# Reading a NusB Surface, One Mutation at a Time

How do you bind a surface that is greasy in one spot and charged in the next? The target is NusB from Acinetobacter, a transcription antitermination factor. The site offers leucines and aromatic residues, such as Leu54, Leu57, Trp60, Phe61 and Leu168, but Arg58, Arg152 and Asp156 sit among them. A binder has to cover the greasy parts without leaving a charge poorly matched.

Target sequence: MKQFPRPSTDLNLRAQVVSTLLKVQQGQSLSGILHQQLNDIPDRDRALFHELVLGTLRQWFALKAITLPLLTKPLNNETVESCLYLGLYQVLCTRIPAHAAISETVTATKQLGFHALSGIVNAILRRATRETDAFQSQLQQAHGLPSWLYKRLKKDWPAQLDDLCQQLKHTAPLTLRINQRQI

The binder is a 64-residue helical miniprotein that meets the target mainly through its helices 2 and 3 and the loop between them.

Starting binder sequence: MTEEERQELKEKIERLKNDKKKSKEKAQEDMIKVIFHLAKGGEKDMDEEDLKLVKKFLKVVSNI

Predicted starting complex, target first:
């Protein structure tokens, strides 16, 4: 009998991140998922895994908002959407070299069974790399809440809501987001 | 929101306000859970008192 599970030779770190993002979208507890999943992540990758999960989720609705105008038709695929938002988070919000972020994310899209849709993920991420300043500006301007919730809150909180939304999108002290660590 | 959802949110608010350690990670995890739940279908059952509760929650999280 095997004393340890056979390694998953096909799943890269980004595929493991996307698998976690999908569980959150399905309603599973983030703290429980992170505790379980981190045990399967090599020590050297745990900080990156944790940052990619939390960062993508914090920015989720902002990433969705800047992505919708780029699509001629809805993706209608939670896995491919998760890959795309994870890819954009890496390109726009981290210091991961863009070519590595794109390559690893496109590979993850294929590993998760969506080879046919990996081309659109690749194309959008390459465009974000070419137009980084424009994409970063759009991401900064986006509020980051579900659209219906933002509209309801804006009626009663017109002066304060946008500043609060920006605070919610960012966890770190000002200097870390401007400068380095998780990039 | 259902009564269960409302009670859970109140408990999150009190826990976050009273937590001496003020863990940013736990606050983000609570925020993500609440926001994704609301995105999935919270609009239909949210009255103005529920909205005030969500506003209070978001304000507490933003201050951590």
């Amino acid at each position: 009998m095997k004393q340890f599970p056979r390694p998953s030779t096909d799943l890269n770190l980004r595929a493991q991140v996307v698998s976690t993002l999908l569980k959150v979208q399905q309603g599973q507890s983030l703290s429980g998922i992170l505790h379980q999943q981190l045990n399967d992540i090599p020590d050297r990758d745990r900080a990156l895994f944790h940052e990619l999960v939390l960062g993508t989720l914090r920015q989720w609705f902002a990433l969705k908002a800047i992505t919708l105008p780029l699509l001629t038709k809805p993706l209608n695929n939670e896995t491919v959407e998760s890959c795309l938002y994870l890819g954009l988070y890496q390109v726009l919000c981290t210091r991961i070299p863009a070519h590595a972020a794109i390559s690893e994310t496109v590979t993850a899209t294929k590993q998760l069974g969506f080879h046919a849709l990996s081309g659109i993920v690749n194309a959008i991420l390459r465009r974000a790399t070419r137009e980084t300043d424009a994409f970063q500006s759009q991401l900064q301007q986006a509020h980051g809440l579900p659209s219906w919730l933002y509209k309801r809150l804006k009626k009663d909180w017109p002066a304060q809501l946008d500043d609060l939304c920006q605070q919610l999108k960012h966890t770190a002290p000002l200097t870390l987001r401007i400068n380095q660590r998780q990039i | 929101m259902t009564e269960e959802e409302r009670q859970e949110l109140k408990e999150k608010i009190e826990r976050l306000k009273n937590d001496k350690k003020k863990s940013k990670e736990k606050a983000q995890e609570d925020m993500i859970k609440v926001i994704f739940h609301l995105a999935k279908g919270g609009e239909k059952d949210m009255d103005e008192e529920d909205l005030k509760l969500v506003k209070k929650f978001l304000k507490v999280v933003s201050n951590i």

Everything here is computed, not measured: a structure prediction model supplies the poses, and its score for the interface, rather than a lab assay, sets each outcome. Each mutant is built on the best design so far, the incumbent, and is compared with it.

## Helix 2 beside Arg58

The first mutant carries Gln28 to Lys and Leu38 to Phe. Bottom line on the pair: much poorer predicted binding, so the starting design remains the incumbent. In helix 2, binder Gln28 hydrogen-bonds to target Arg58 and rests against it. Lys28 instead brings a positive charge close to that arginine, and repulsion between them is a likely part of the problem. Phe38 actually gains contact with target Trp148 and Leu149, where Leu38 has very little, but this does not rescue the pair.

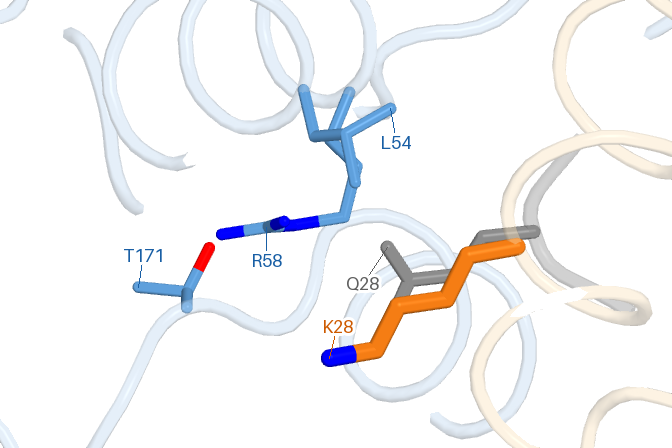
Gln28 to Lys beside target residues Leu54, Arg58 and Thr171, with the old side chain in gray, the new one in orange and the target in blue. The close-ups each come from a single predicted structure, whose polar contacts are dashed; a bond that most other predictions lack is treated as absent in the text.

The next mutant pairs Gln28 to Arg with Met31 to Arg. In our computational screen, this combination is predicted to weaken binding severely, and the incumbent stays. Arg28 gives up the hydrogen bond to target Arg58 and lies against Leu54. Arg31 keeps Met31's contact with target Leu168 and adds a hydrogen bond to that residue's backbone. Elsewhere, binder Glu25 loses its hydrogen bond to target His50. Two added positive charges probably suit a patch containing Arg58 poorly, though the pair can't be separated.

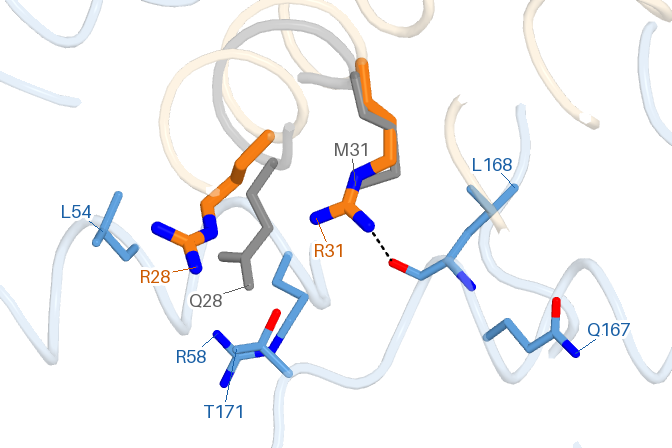
Gln28 to Arg and Met31 to Arg, near target residues Leu54, Arg58, Gln167, Leu168 and Thr171.

## Leu30, Leu168 and the outer edge

Glu29 to Val, in helix 2, comes with Leu58 to Phe, in helix 3. If both go ahead, the incumbent is expected to be roughly matched as a binder of the target, so it is kept. Val29 still touches target Leu30 but lets go of Ser31. Phe58 keeps Leu58's contact with target Leu168 and spreads onto Leu145, Leu149 and Leu153. The larger ring finds more greasy surface, yet the prediction shows no net benefit, and the contacts don't say why.

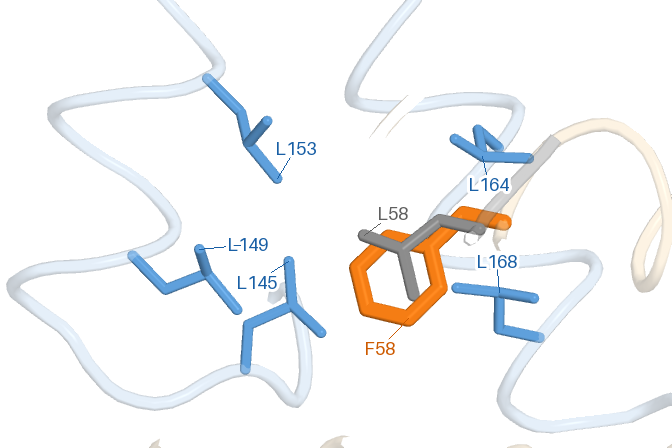
Leu58 to Phe among target residues Leu145, Leu149, Leu153, Leu164 and Leu168.

Lys24 to Val and Asp47 to Glu come next. Carrying them, the modelled complex appears about as stable as the incumbent, which is retained. Lys24, early in helix 2, only grazes target Pro173, and Val24 has no lasting contact at all. In the loop, residue 47 just brushes target Arg152, both as Asp and as Glu, and keeps its negative charge. With so little contact at stake, a small effect is unsurprising.

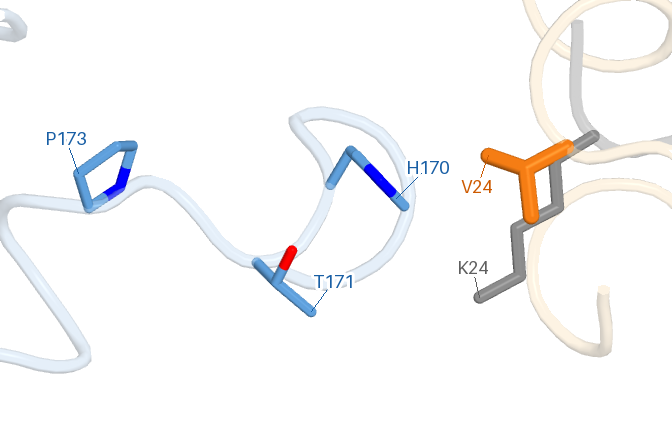
Lys24 to Val near target residues His170, Thr171 and Pro173.

A triple mutant combines Lys24 to Leu, Phe36 to Met and Val61 to Thr. For this variant, the computed binding affinity declines sharply, and the incumbent holds its place. Leu24 picks up target Leu174. In the middle of helix 2, Phe36 touches target Gln25, Leu57, Trp60 and Phe61, whereas Met36 keeps only the two aromatics. Thr61, in helix 3, still meets target Leu168, but with a more polar side chain. Losing the aromatic ring at 36 may contribute, although three mutations arrive together.

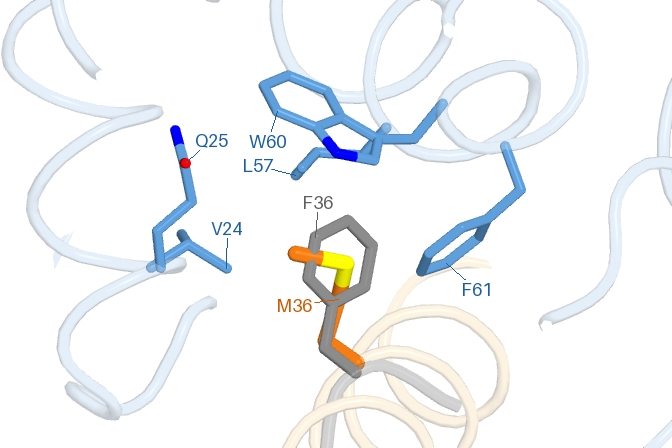
Phe36 to Met against target residues Val24, Gln25, Leu57, Trp60 and Phe61.

## The loop and Arg152

Met46 to Asp in the loop joins Glu48 to Met at the start of helix 3. Together they leave the binder, by prediction, a weaker one, and the incumbent is unchanged. Met46 covers target Trp148, and its backbone hydrogen-bonds to Arg152; Asp46 keeps neither contact. Glu48 forms a salt bridge with Arg152 while sitting near the like-charged Asp156, and Met48 merely grazes the arginine. Replacing greasy Met46 with a charged residue beside a tryptophan is a plausible cost, but the pair hides each share.

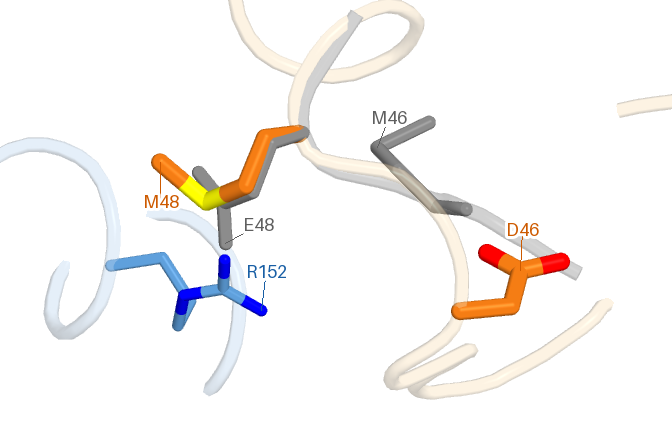
Met46 to Asp and Glu48 to Met near target Arg152, with the old binder laid onto the new pose.

## Helix 2 between Leu30 and Leu54

This mutant changes two neighbors, Gln28 to Leu and Glu29 to Ile. Bottom line on the pair: improved predicted binding, and it becomes the new incumbent. Leu28 loses Gln28's hydrogen bond to target Arg58 but keeps touching that residue and adds Leu54. Ile29 holds on to target Leu30 and drops Ser31. Binder Glu25 also reaches Leu54. Trading two polar side chains for greasy ones probably suits the leucines here, though the gain belongs to the pair.

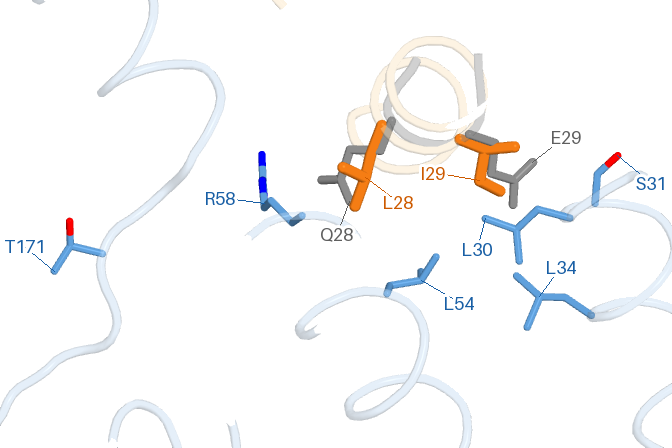
Gln28 to Leu and Glu29 to Ile near target residues Leu30, Ser31, Leu34, Leu54, Arg58 and Thr171.

From the new incumbent, Leu28 to Ser is combined with Ile32 to Asp. In our computational screen, the double mutant is predicted to weaken binding by a wide margin, and the incumbent stays. Leu28 lies on target Leu54 and Arg58, and Ile32 on Leu30 and Leu57. With both replaced, the model can't place the binder reliably, so there are no new contacts to interpret. An acid at 32, facing two leucines, is a likely contributor, but Ser28 can't be excluded.

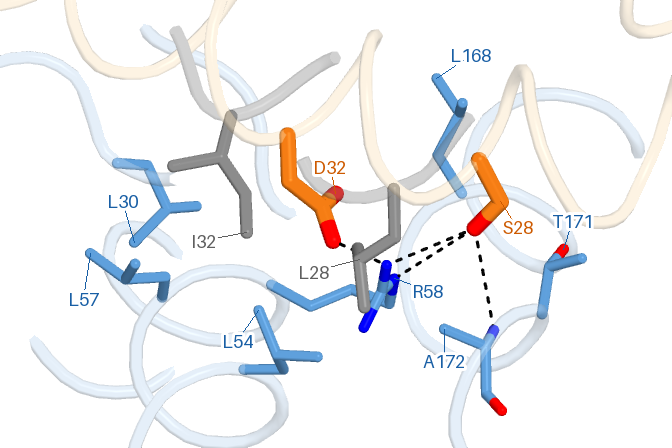
Ile32 to Asp and Leu28 to Ser near target residues Leu30, Leu54, Leu57, Arg58, Leu168, Thr171 and Ala172.

Leu28 to Ile and Val61 to Ile are subtler, each swapping one greasy side chain for another. If they go ahead, the incumbent is expected to remain the better binder of the target, and it is kept. Ile28 still touches target Arg58 but loses Leu54, while Ile61 sits on Leu168 just as Val61 does. Binder Lys55 gains a salt bridge with target Asp156, whereas Val54 slips off Leu149 and Leu58 off Leu168. With gains and losses scattered like this, the contacts point to no single cause.

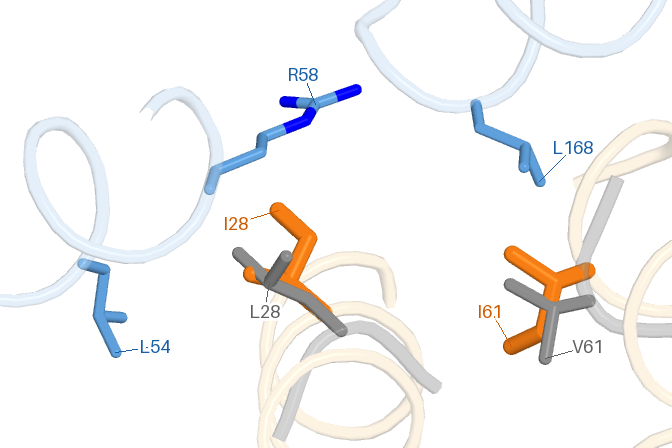
Leu28 to Ile and Val61 to Ile near target residues Leu54, Arg58 and Leu168.

## Helix 3 along Trp157, and Trp148 nearby

Three mutations come together here: Ile29 to Val, Lys55 to Asn and Val61 to Phe. Carrying them, the modelled complex appears far less stable than the incumbent, which remains in place. Yet the new contacts look respectable. Val29 keeps target Leu30 and adds Leu54, Asn55 hydrogen-bonds to Asp156 and Trp157, and Phe61 still covers Leu168. Binder Glu25 and Leu28 do both lose Leu54, but nothing in the contacts clearly accounts for so large a drop.

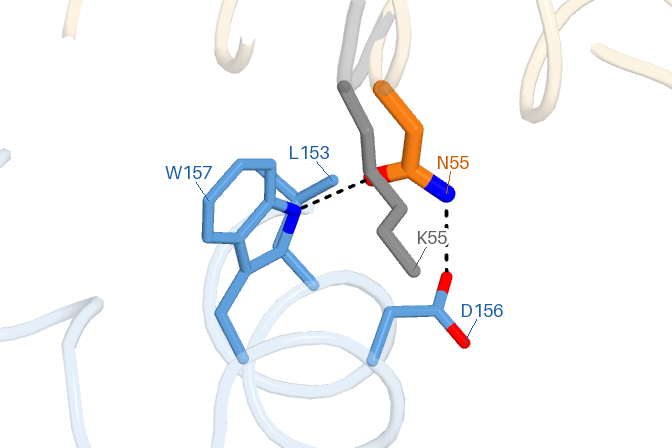
Lys55 to Asn near target residues Leu153, Asp156 and Trp157.

Leu38 to Trp, late in helix 2, is paired with Leu51 to Val in helix 3. For this variant, the predicted binding affinity declines, and the incumbent is retained. Trp38 keeps the backbone hydrogen bond to target Trp148 and now also covers its side chain. Val51 stays on Arg152 but loses Leu153, which Leu51 reaches. The shorter side chain at 51 may be part of the cost, though Trp38 could share it.

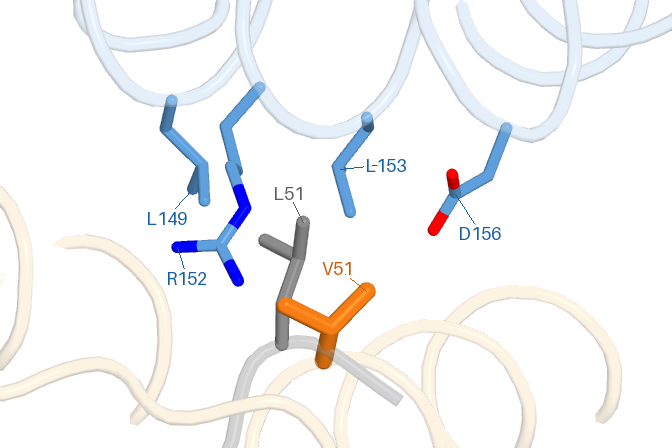
Leu51 to Val near target residues Leu149, Arg152, Leu153 and Asp156.

The next mutant has Leu28 to Phe, Glu48 to Met and Lys55 to Glu. These mutations leave the binder, by prediction, a weaker one, so the incumbent stands. Phe28 keeps target Leu54 and Arg58 and adds Leu57. Met48 gives up the salt bridge with Arg152 and rests on Asp156 instead. Glu55 still touches Trp157, now with a hydrogen bond as well. The contacts don't reveal which of the three does the harm.

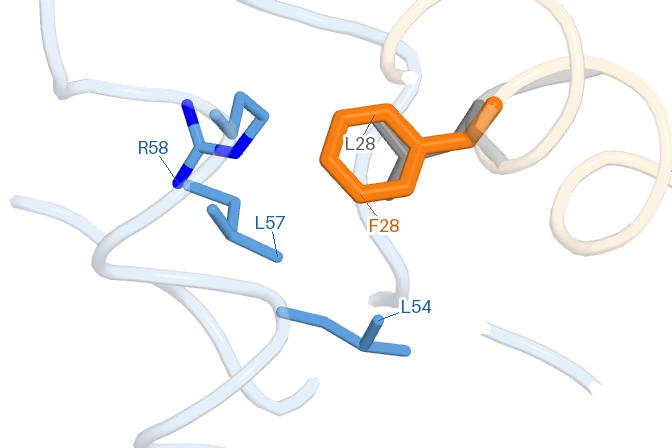
Leu28 to Phe near target residues Leu54, Leu57 and Arg58.

Another triple mutant brings Lys33 to Asp, Lys52 to Glu and Lys55 to Phe. Bottom line on the trio: improved predicted binding, and it takes over as the incumbent. In helix 2, Lys33 has no lasting contact, while Asp33 meets target Ser29 and Leu30 and hydrogen-bonds to Ser31 and to the backbones of Leu30 and Ser31. In helix 3, Glu52 now touches Trp157, and Phe55 covers Trp157, Gln160 and Leu164, where Lys55 has only Trp157. An aromatic ring is a natural partner for that tryptophan and leucine, but the three mutations share the credit.

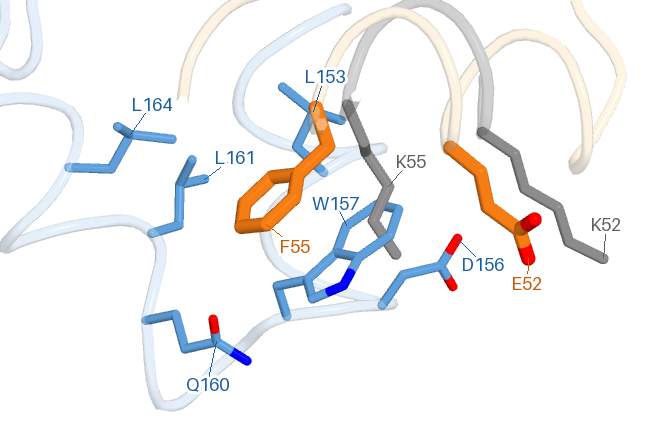
Lys55 to Phe and Lys52 to Glu near target residues Leu153, Asp156, Trp157, Gln160, Leu161 and Leu164.

## Across both helices and the loop

Phe36 to His, Glu43 to Pro and Ser62 to Ala are spread across the interface. In our computational screen, they are predicted to leave binding about unchanged, so the incumbent is kept. His36 retains target Val24, Leu57, Trp60 and Phe61, and adds hydrogen bonds to Gln25 and the backbone of Leu57. Pro43 keeps Trp148 but loses the salt bridge with Arg152, and Ala62 trades a hydrogen bond to Gln167 for contact with Leu168. Histidine is also aromatic, which may help it stand in for Phe36.

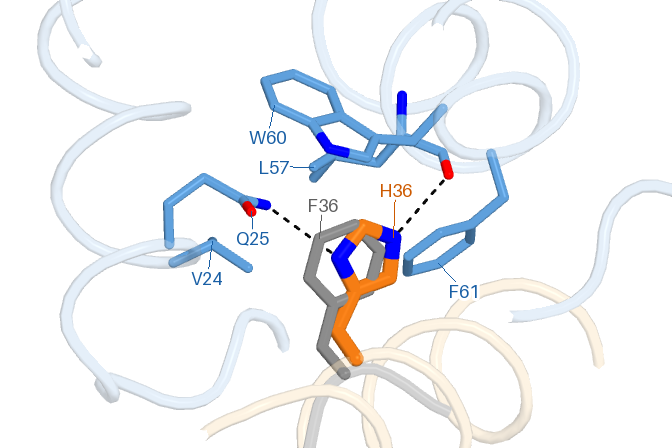
Phe36 to His against target residues Val24, Gln25, Leu57, Trp60 and Phe61.

Met31 to Tyr, Lys40 to Arg and Leu51 to Met form the next trio. If they go ahead, the incumbent is expected to be about matched as a binder of the target, and it stays. Tyr31 keeps target Leu168. Arg40 moves from Gln26 to Gly27 with its positive charge intact. Met51 keeps Arg152 and Leu153 and adds Trp148. Each replacement broadly resembles the original in size or charge, which probably explains the small effect.

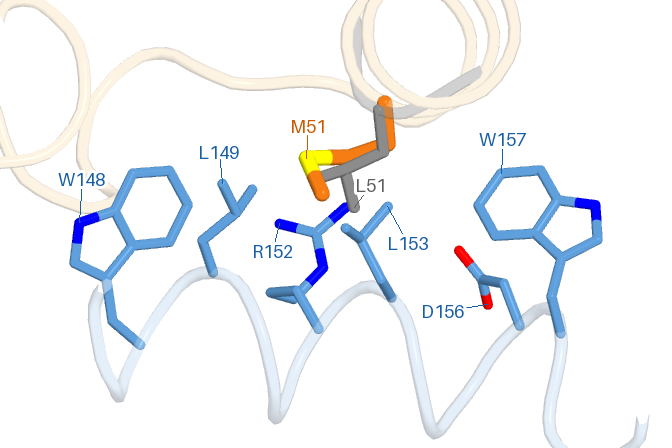
Leu51 to Met among target residues Trp148, Leu149, Arg152, Leu153, Asp156 and Trp157.

Leu28 to Gln, Asp47 to Thr and Glu48 to Lys also arrive as a set. Carrying them, the modelled complex appears about as stable as the incumbent, which is not replaced. Gln28 leaves target Leu54 and Arg58 and hydrogen-bonds to the backbone of Thr171. Thr47 loses a contact that was slight to begin with. Lys48 gives up the salt bridge with Arg152 and lies lightly beside Asp156. Opposite charges there may offset part of that loss.

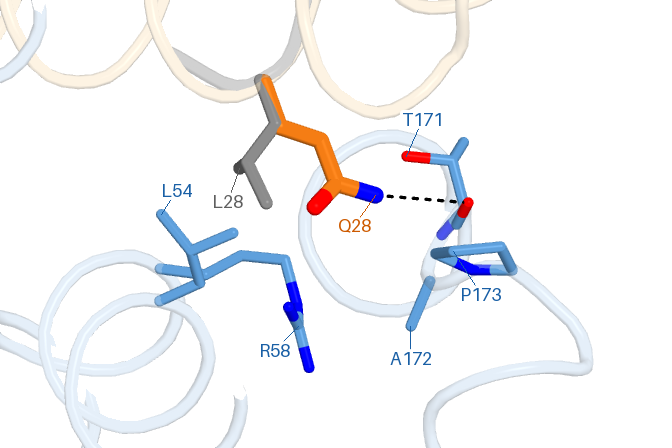
Leu28 to Gln near target residues Leu54, Arg58, Thr171, Ala172 and Pro173.

## The best design

The overall best is the mutant that introduced Asp33, Glu52 and Phe55 on top of Leu28 and Ile29. It is predicted to bind better than the starting design, and its modelled interface is confident. Whether it binds in reality is unknown.

Best binder sequence: MTEEERQELKEKIERLKNDKKKSKEKALIDMIDVIFHLAKGGEKDMDEEDLELVFKFLKVVSNI

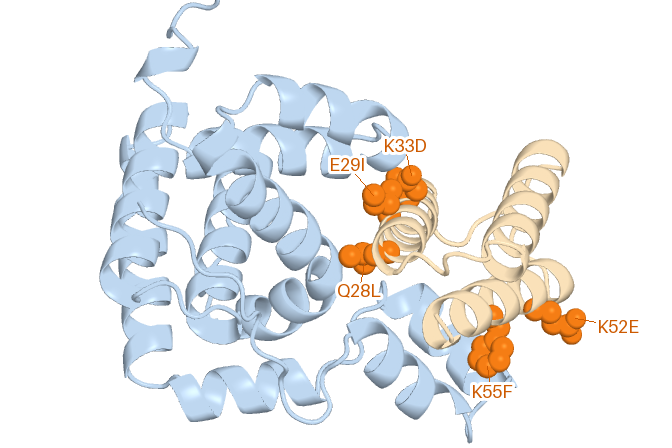
The whole complex, with the target in pale blue, the binder in pale orange and the side chains that differ from the start as orange spheres.

## What this target wants from a binder

The predictions favor a helix 2 with a greasy face. Ile32 sits on target Leu30 and Leu57, and an acid there is part of a severe failure. Position 36 does well with an aromatic side chain against Leu57, Trp60 and Phe61: Phe and His score alike, while Met appears in a much weaker mutant. Position 31 accepts Met or Tyr over Leu168, but Arg appears only in a poor pair.

Position 28 calls for caution. Leu arrives with a gain, yet a later return to Gln costs nothing noticeable in its set, so Leu can't claim that gain. Lys and Arg, near target Arg58, both appear in much weaker mutants and are best avoided. Asp33 is a promising way to meet the polar groups around Ser31, though it was never tested alone.

On helix 3, the predictions favor Phe55 over Trp157 and Leu164; Lys, Asn and Glu all belong to weaker designs, always alongside other changes. Position 51 seems to want a side chain long enough to reach Leu153, such as Leu or Met. Val61 is best left alone, since Thr, Ile and Phe each appear only in weaker combinations.

Near Arg152, Met46 is worth keeping for its cover of Trp148. The salt bridge from Glu48 looks helpful but not essential, because Lys48 is tolerated in its set. Above all, a longer list of contacts is no guarantee: several mutants gain them and are still predicted to bind no better, or worse.